The target is an alpha/beta fold hydrolase from Actinomycetes.

Target sequence: MDASVEAFLTLGAGPHRHLKDVDPDVVDRLRRMATTTMSKHTAGEPDHVVPVRDTWERVGRIGVPVLAINGAADSPDHLAMAERLAGAVPRGRSMLIDGTAHYPNMERPDLFTKALEHFLHTL

Starting binder sequence: SDYEAIIIFSNIIILAYKDGGVAVYDFDDDGEVYYFSKDELTLEEVLKAYEENSISEYLEEIKKN

Structure prediction before any mutation:
Amino acid sequence: MDASVEAFLTLGAGPHRHLKDVDPDVVDRLRRMATTTMSKHTAGEPDHVVPVRDTWERVGRIGVPVLAINGAADSPDHLAMAERLAGAVPRGRSMLIDGTAHYPNMERPDLFTKALEHFLHTL
Amino acid sequence: SDYEAIIIFSNIIILAYKDGGVAVYDFDDDGEVYYFSKDELTLEEVLKAYEENSISEYLEEIKKN
């Protein structure tokens, strides 16, 4: 189980950083979140799962503003996905928060909130 | 459409509805989907929960208190 949690925490650090480079309070939060996720997975949670399907065919028809926020240190696959989404949605925007990876909301809540406030004010 | 905005971060999609309701798709939480009417949790409260906890952890915290 430690290996599965460690892989999850590596996602939080991103491929360009080490876990030791992440704020220890953020690491502790990610560890708690990973433990909860593992418990729910083993507890059999499938009847509450609603996966997002048909995403790319539907994306071009989204007429409302969409904001995708990623950490600049996130994986290239995640960054490419966000850029593709922002380009496919007519009113789509994508932004990066420096110094964060997969969880910019945890690592830089100040910058994350600022981006959200700006986005919501421009609706 | 029924929503006014969509916010996407990490493995999470948030749909803000014009009537004040909020849907949360949290793929870190085994793909759980949460819906809150404006009388349950506002968009601001949902976003604040994600600053400190996942939505599932936040809901567990308020159940304990």
């Amino acid at each position: 189980m430690d290996a599965s949690v460690e892989a999850f925490l590596t996602l939080g650090a991103g491929p360009h950083r080490h876990l030791k480079d992440v704020d220890p309070d953020v690491v502790d939060r990610l560890r708690r979140m990973a433990t909860t996720t593992m418990s729910k997975h083993t507890a059999g949670e499938p009847d509450h799962v609603v996966p997002v399907r048909d995403t790319w065919e539907r994306v071009g028809r989204i007429g409302v503003p969409v904001l995708a926020i990623n950490g600049a240190a996130d994986s290239p696959d995640h960054l490419a996905m966000a850029e593709r989404l922002a380009g496919a949605v007519p009113r789509g925007r994508s932004m990066l928060i420096d110094g964060t990876a997969h969880y910019p909301n945890m690592e830089r809540p100040d910058l994350f909130t600022k981006a959200l406030e700006h986005f919501l004010h421009t609706l | 459409s029924d929503y006014e905005a969509i916010i996407i971060f990490s493995n999470i999609i948030i749909l803000a509805y014009k009537d004040g309701g909020v849907a949360v798709y949290d793929f870190d939480d085994d793909g759980e989907v949460y819906y809150f009417s404006k009388d349950e949790l506002t968009l601001e409260e949902v976003l604040k929960a994600y600053e400190e906890n996942s939505i599932s952890e936040y809901l567990e915290e308020i159940k304990k208190n």

All structures and binding effects described here are computed predictions, not measurements.

## Variant 1: positions 32 and 54

Mutating the binder's glutamate 32 to arginine and serine 54 to threonine is predicted to be neutral. On the fourth strand, a salt bridge to target Lys40 gives way to a pairing of like charges, which suggests the bridge is dispensable. Loop position 54 has no stable contact either way. The starting design remains the template, the best design so far and the basis for the next variant.

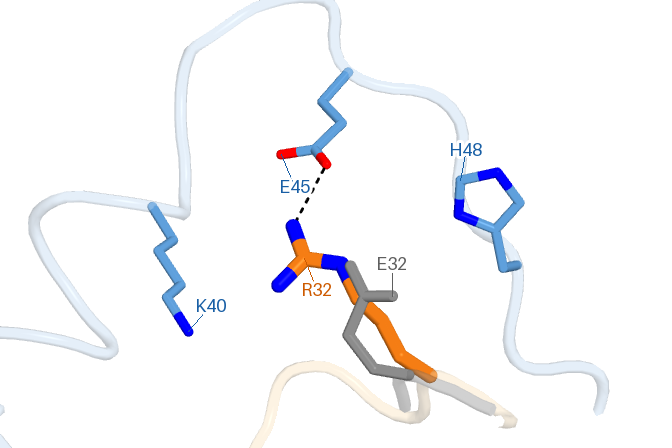
Glutamate 32 to arginine, with the old side chain gray, the new one orange, and target Lys40, Glu45 and His48 blue. Here and below, any dashes link polar atoms that lie close in one sampled model; the discussion ignores those that don't recur across predictions.

## Variant 2: positions 6, 9 and 28

With isoleucine 6 to leucine, phenylalanine 9 to leucine and aspartate 28 to isoleucine, the variant scores below the template. It has no reliable modelled placement, so only the old contacts offer clues. On the first strand, Ile6 packs against target Ile62, Val64 and Val66, and Phe9 against target Ile69, Asn105 and Phe112. Leucine may fit these surfaces less well, while isoleucine cannot reproduce the side-chain hydrogen bond from loop residue Asp28 to target Tyr103.

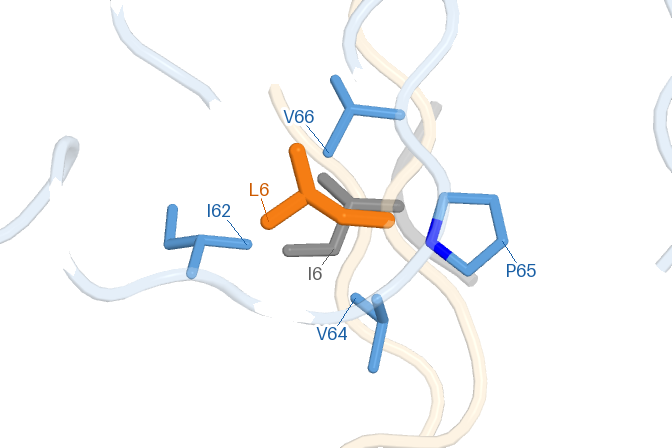
Isoleucine 6 to leucine, beside target Ile62, Val64, Pro65 and Val66.

## Variant 3: positions 11 and 31

Changing asparagine 11 to valine and glycine 31 to valine is predicted to be deleterious, and leaves the binding mode uncertain. Loop residue Asn11 hydrogen-bonds to target His102, which a valine side chain cannot do. Gly31, on the fourth strand, only grazes target Val49, but the binder's fold may need its flexibility.

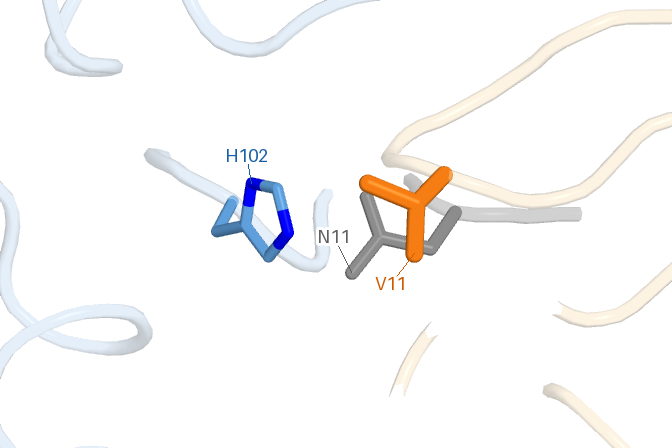
Asparagine 11 to valine, beside target His102.

## Variant 4: positions 13 and 47

The variant carrying isoleucine 13 to proline and leucine 47 to aspartate is expected to be a weaker binder. It cannot be placed with confidence. Ile13 hardly reaches the target, but proline could disrupt the binder's second strand. Leu47, on the first helix, rests against target Leu116, a poor partner for a charged group.

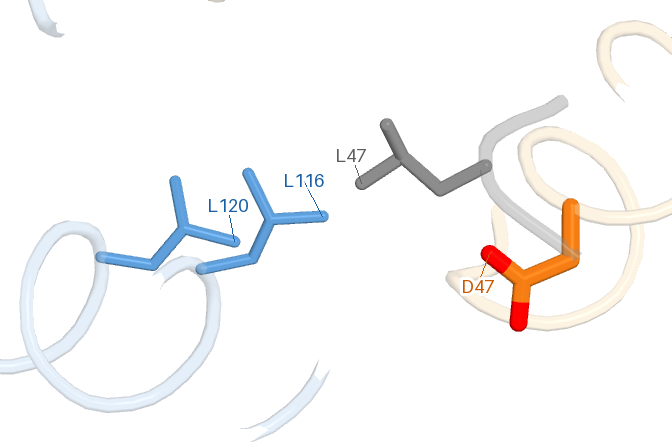
Leucine 47 to aspartate, overlaid on the template's pose, with target Leu116 and Leu120.

## Variant 5: positions 9 and 34

Phenylalanine 9 to tyrosine, paired with tyrosine 34 to arginine, scores below the template and gives no trustworthy complex. The added hydroxyl may sit badly near target Ile69 and Phe112. On the fourth strand, Tyr34 hydrogen-bonds to target Lys40, which arginine could repel.

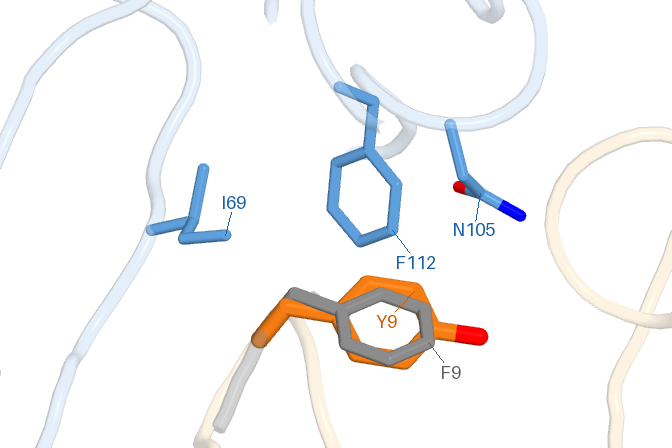
Phenylalanine 9 to tyrosine, with target Ile69, Asn105 and Phe112.

## Variant 6: positions 28 and 50

Together, aspartate 28 to glutamate and tyrosine 50 to phenylalanine are predicted to be neutral. The longer Glu28 loses hydrogen bonds to target Thr37 and Tyr103, perhaps offset by new contacts such as binder Asp30 bonding to target His41. On the first helix, Phe50 keeps a backbone hydrogen bond to target Asn105 and adds one to target Arg29; neither needs the hydroxyl.

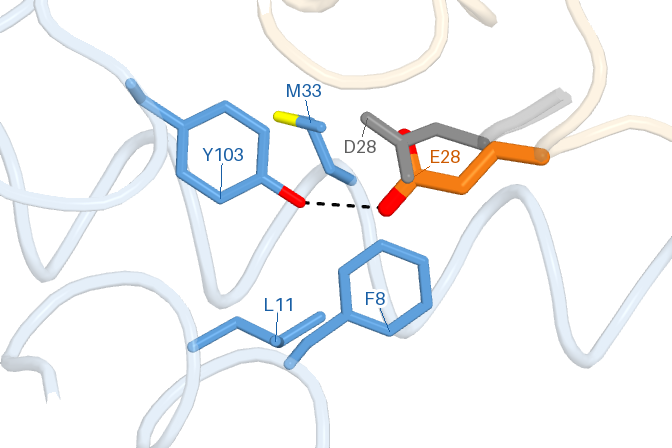
Aspartate 28 to glutamate, with target Phe8, Leu11, Met33 and Tyr103.

## Variant 7: positions 27 and 57

Phenylalanine 27 to methionine with glutamate 57 to aspartate scores about level with the template. The flexible Met27, in a loop, settles against target Val49, while position 57 on the second helix still only brushes the target. Both appear peripheral in this design.

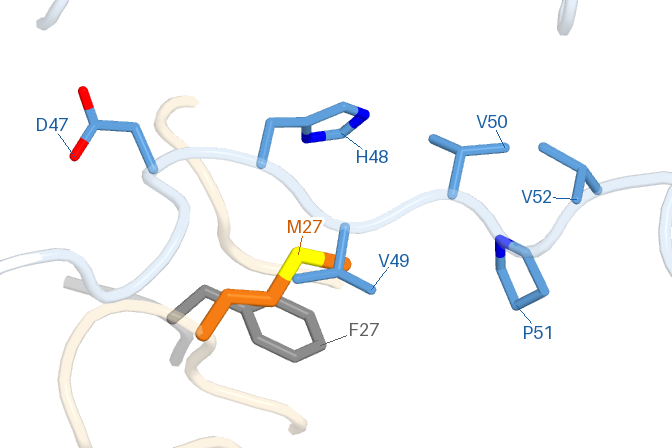
Phenylalanine 27 to methionine, along target Asp47 through Val52.

## Variant 8: positions 9 and 10

Mutating phenylalanine 9 to methionine and serine 10 to glutamine is predicted to be deleterious. No dependable binding mode emerges. Methionine removes the ring that meets target Phe112. The small loop residue Ser10 lies against target His102 and Tyr103 and hydrogen-bonds to the His102 backbone, where glutamine may be too long.

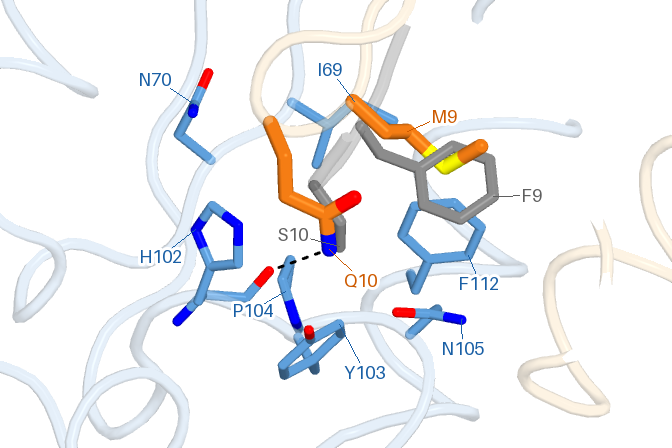
Serine 10 to glutamine and phenylalanine 9 to methionine, near target Ile69, His102, Tyr103 and Phe112.

## Variant 9: positions 8, 51 and 56

Isoleucine 8 to valine, glutamate 51 to glutamine and serine 56 to aspartate are predicted to be neutral as a set. The smaller Val8 loses target Ala68 but preserves the first strand's backbone pairing with target Leu67 and Ile69. On the first helix, Gln51 still meets target Pro109 and Thr113. On the second, Asp56 gains a salt bridge to target Lys40, possibly balancing lost hydrogen bonds to target Arg29 and Tyr103. The starting design is still the template.

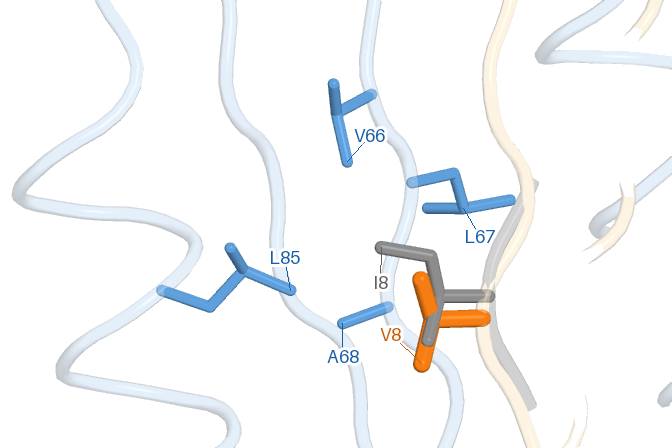
Isoleucine 8 to valine, with target Val66, Leu67, Ala68 and Leu85.

## Variant 10: positions 5 and 32

With alanine 5 to tyrosine and glutamate 32 to arginine, the variant is expected to be a much stronger binder. Ala5, on the first strand, touches target Phe119 and Leu123; tyrosine also reaches target Pro65 and Leu120. Arg32 again gives up the salt bridge to target Lys40. Since that mutation appeared in a neutral variant, fuller coverage of the hydrophobic patch is the likelier explanation, although Tyr5 is not tested alone. Both mutations enter the template.

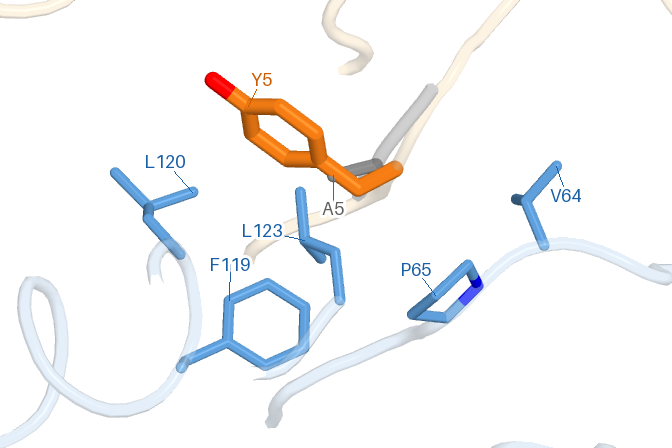
Alanine 5 to tyrosine, with target Pro65, Phe119, Leu120 and Leu123.

## Variant 11: positions 47 and 51

Leucine 47 to tyrosine plus glutamate 51 to aspartate scores below the new template. Tyr47 adds packing against target Thr113, and Asp51 gains hydrogen bonds to target Arg29 and Thr113. However, binder Tyr3, Ile6 and Ile8 lose contact with target Val64, Ile62 and Leu85, respectively. The altered helix may be accommodated at the first strand's expense.

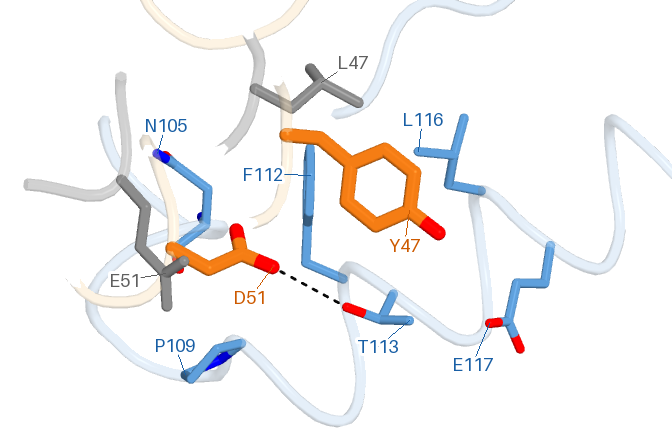
Glutamate 51 to aspartate and leucine 47 to tyrosine, with target Pro109, Thr113 and Leu116.

## Variant 12: positions 47 and 51

Leucine 47 to isoleucine plus glutamate 51 to isoleucine scores above the template. Ile47 stays against target Leu116, while Ile51 keeps target Pro109 and reaches Phe112. Binder Leu43 also regains target Leu120. Nonpolar side chains seem to suit this face of the target helix. The strand contacts with target Ile62 and Leu85 disappear here too, so their loss alone cannot explain variant 11. Both isoleucines are carried forward.

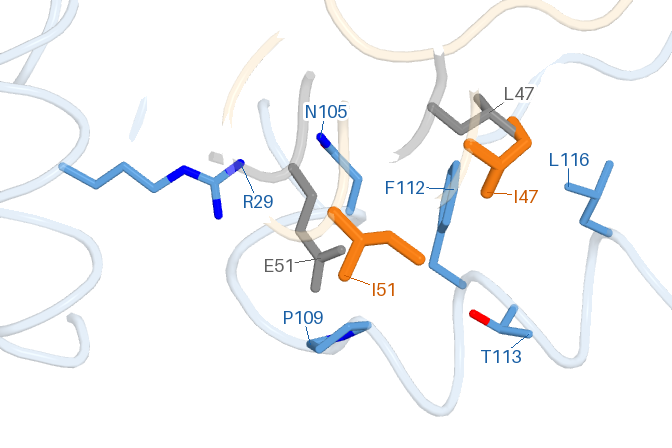
Glutamate 51 to isoleucine and leucine 47 to isoleucine, with target Pro109, Phe112 and Leu116.

## Variant 13: positions 25, 47 and 51

Combining tyrosine 25 to methionine, isoleucine 47 to arginine and isoleucine 51 to methionine is predicted to be strongly deleterious. Arg47 brings a charge beside target Leu116, Met51 misses target Phe112, and binder Leu43 loses target Leu120. Poorer hydrophobic packing along the helix is a plausible cause, though third-strand position 25 also shifts from target Val49 to Val52.

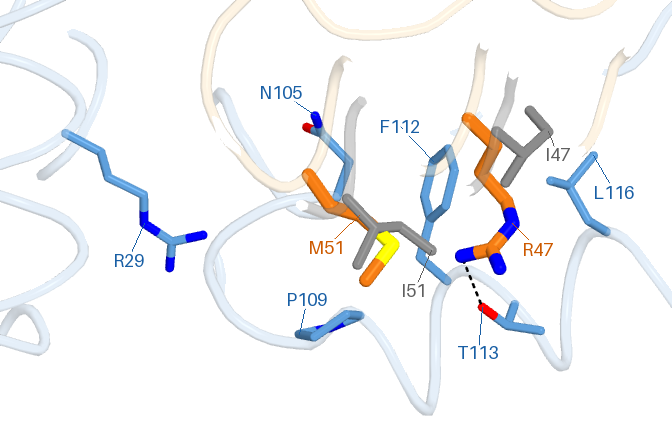
Isoleucine 51 to methionine and isoleucine 47 to arginine, with target Pro109, Phe112 and Leu116.

## Variant 14: positions 3, 33 and 63

Tyrosine 3 to isoleucine, valine 33 to tyrosine and lysine 63 to alanine are together predicted to be beneficial. The contacts do not explain why. Loop position 3 loosens its contact with target Val64, and neither Tyr33 on the fourth strand nor Ala63 on the second helix consistently meets the target. Elsewhere, binder Asp28 gains packing against target Tyr103. All three mutations join the template.

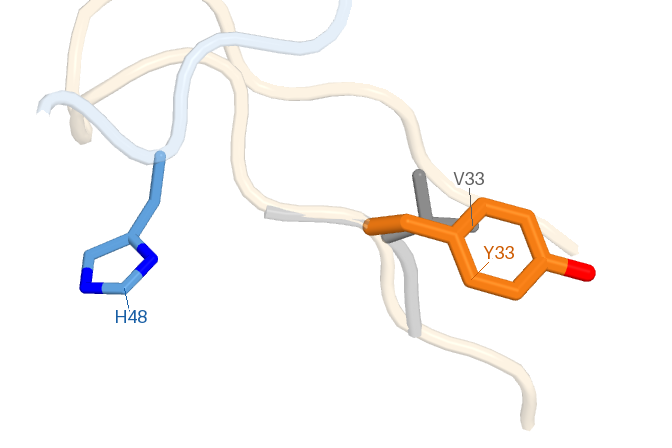
Valine 33 to tyrosine, with target His48.

## Variant 15: positions 9, 27 and 28

The variant with phenylalanine 9 to tyrosine, phenylalanine 27 to leucine and aspartate 28 to asparagine is expected to be a much weaker binder. Asn28 loses packing against target Phe8, Met33 and Tyr103, along with hydrogen bonds to target Thr37 and Tyr103. Tyr9 keeps the old contacts and adds target Ile69, but may bury its hydroxyl unfavorably. Position 27 has no lasting contact either way. Tyr9 also featured in the lower-scoring variant 5, but neither variant isolates it.

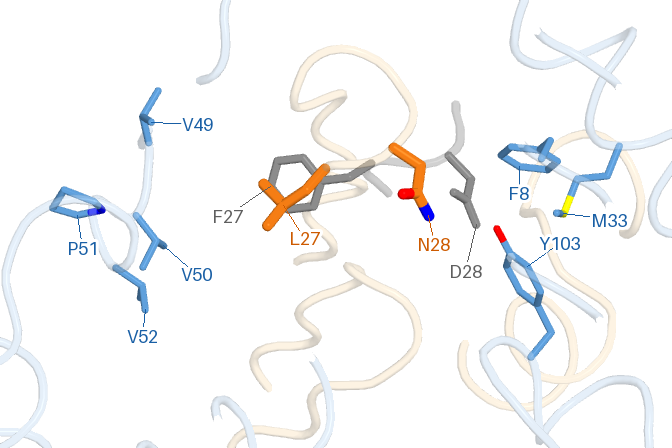
Aspartate 28 to asparagine and phenylalanine 27 to leucine, with target Phe8, Met33, Val49 and Tyr103.

## Variant 16: positions 31 and 53

Changing glycine 31 to asparagine and asparagine 53 to glycine is predicted to be neutral. Asn31 makes no stable contact, and loop position 53 loses its backbone hydrogen bond to target Arg29. Binder Asp28 and Ile51 stop packing against target Tyr103 and Phe112, respectively, suggesting that neither contact is essential. The template is unchanged.

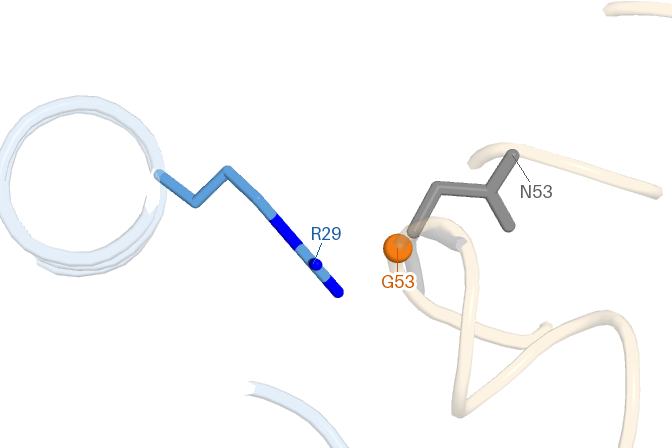
Asparagine 53 to glycine, beside target Arg29.

## The resulting design

Variant 14 is the best overall and is expected to be a much stronger binder than the starting design. Its retained mutations give Ile3, Tyr5, Arg32, Tyr33, Ile47, Ile51 and Ala63.

Final binder sequence: SDIEYIIIFSNIIILAYKDGGVAVYDFDDDGRYYYFSKDELTLEEVIKAYIENSISEYLEEIAKN

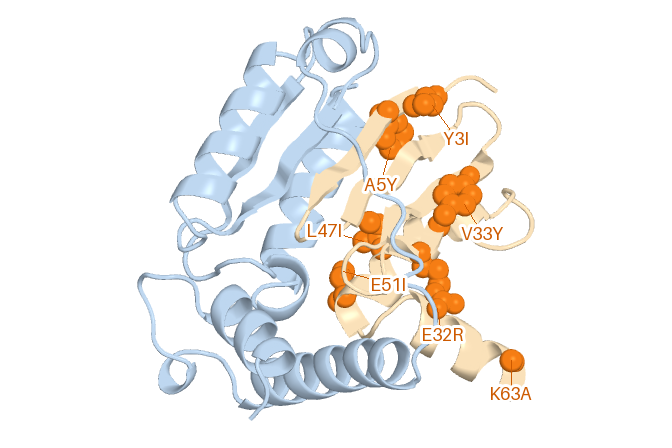
The final complex, with the target pale blue, the binder pale orange and side chains that differ from the start as orange spheres.

## What the predictions favor

The predictions favor a binder whose first strand pairs, through the backbone at positions 6 and 8, with target Pro65, Leu67 and Ile69. They favor hydrophobic side chains along that strand: a large aromatic at 5 to cover target Phe119, Leu120 and Leu123, isoleucine at 6, isoleucine or valine at 8, and phenylalanine at 9. Alongside, the first helix does best with branched nonpolar residues at 47 and 51, facing target Leu116, Pro109 and Phe112.

In the binder's loops, the best designs keep small polar residues: Ser10 and Asn11 by target His102, and Asp28 by target Tyr103, where glutamate also appears tolerated. Salt bridges from positions 32 or 56 to target Lys40 show no clear predicted benefit.

Lower-scoring variants argue against charge or an aromatic ring at binder position 47, replacing Phe9, enlarging Ser10, making Asn11 nonpolar, removing the acid at 28, and placing proline in a strand. Every variant combines mutations, so these preferences for individual positions remain inferences.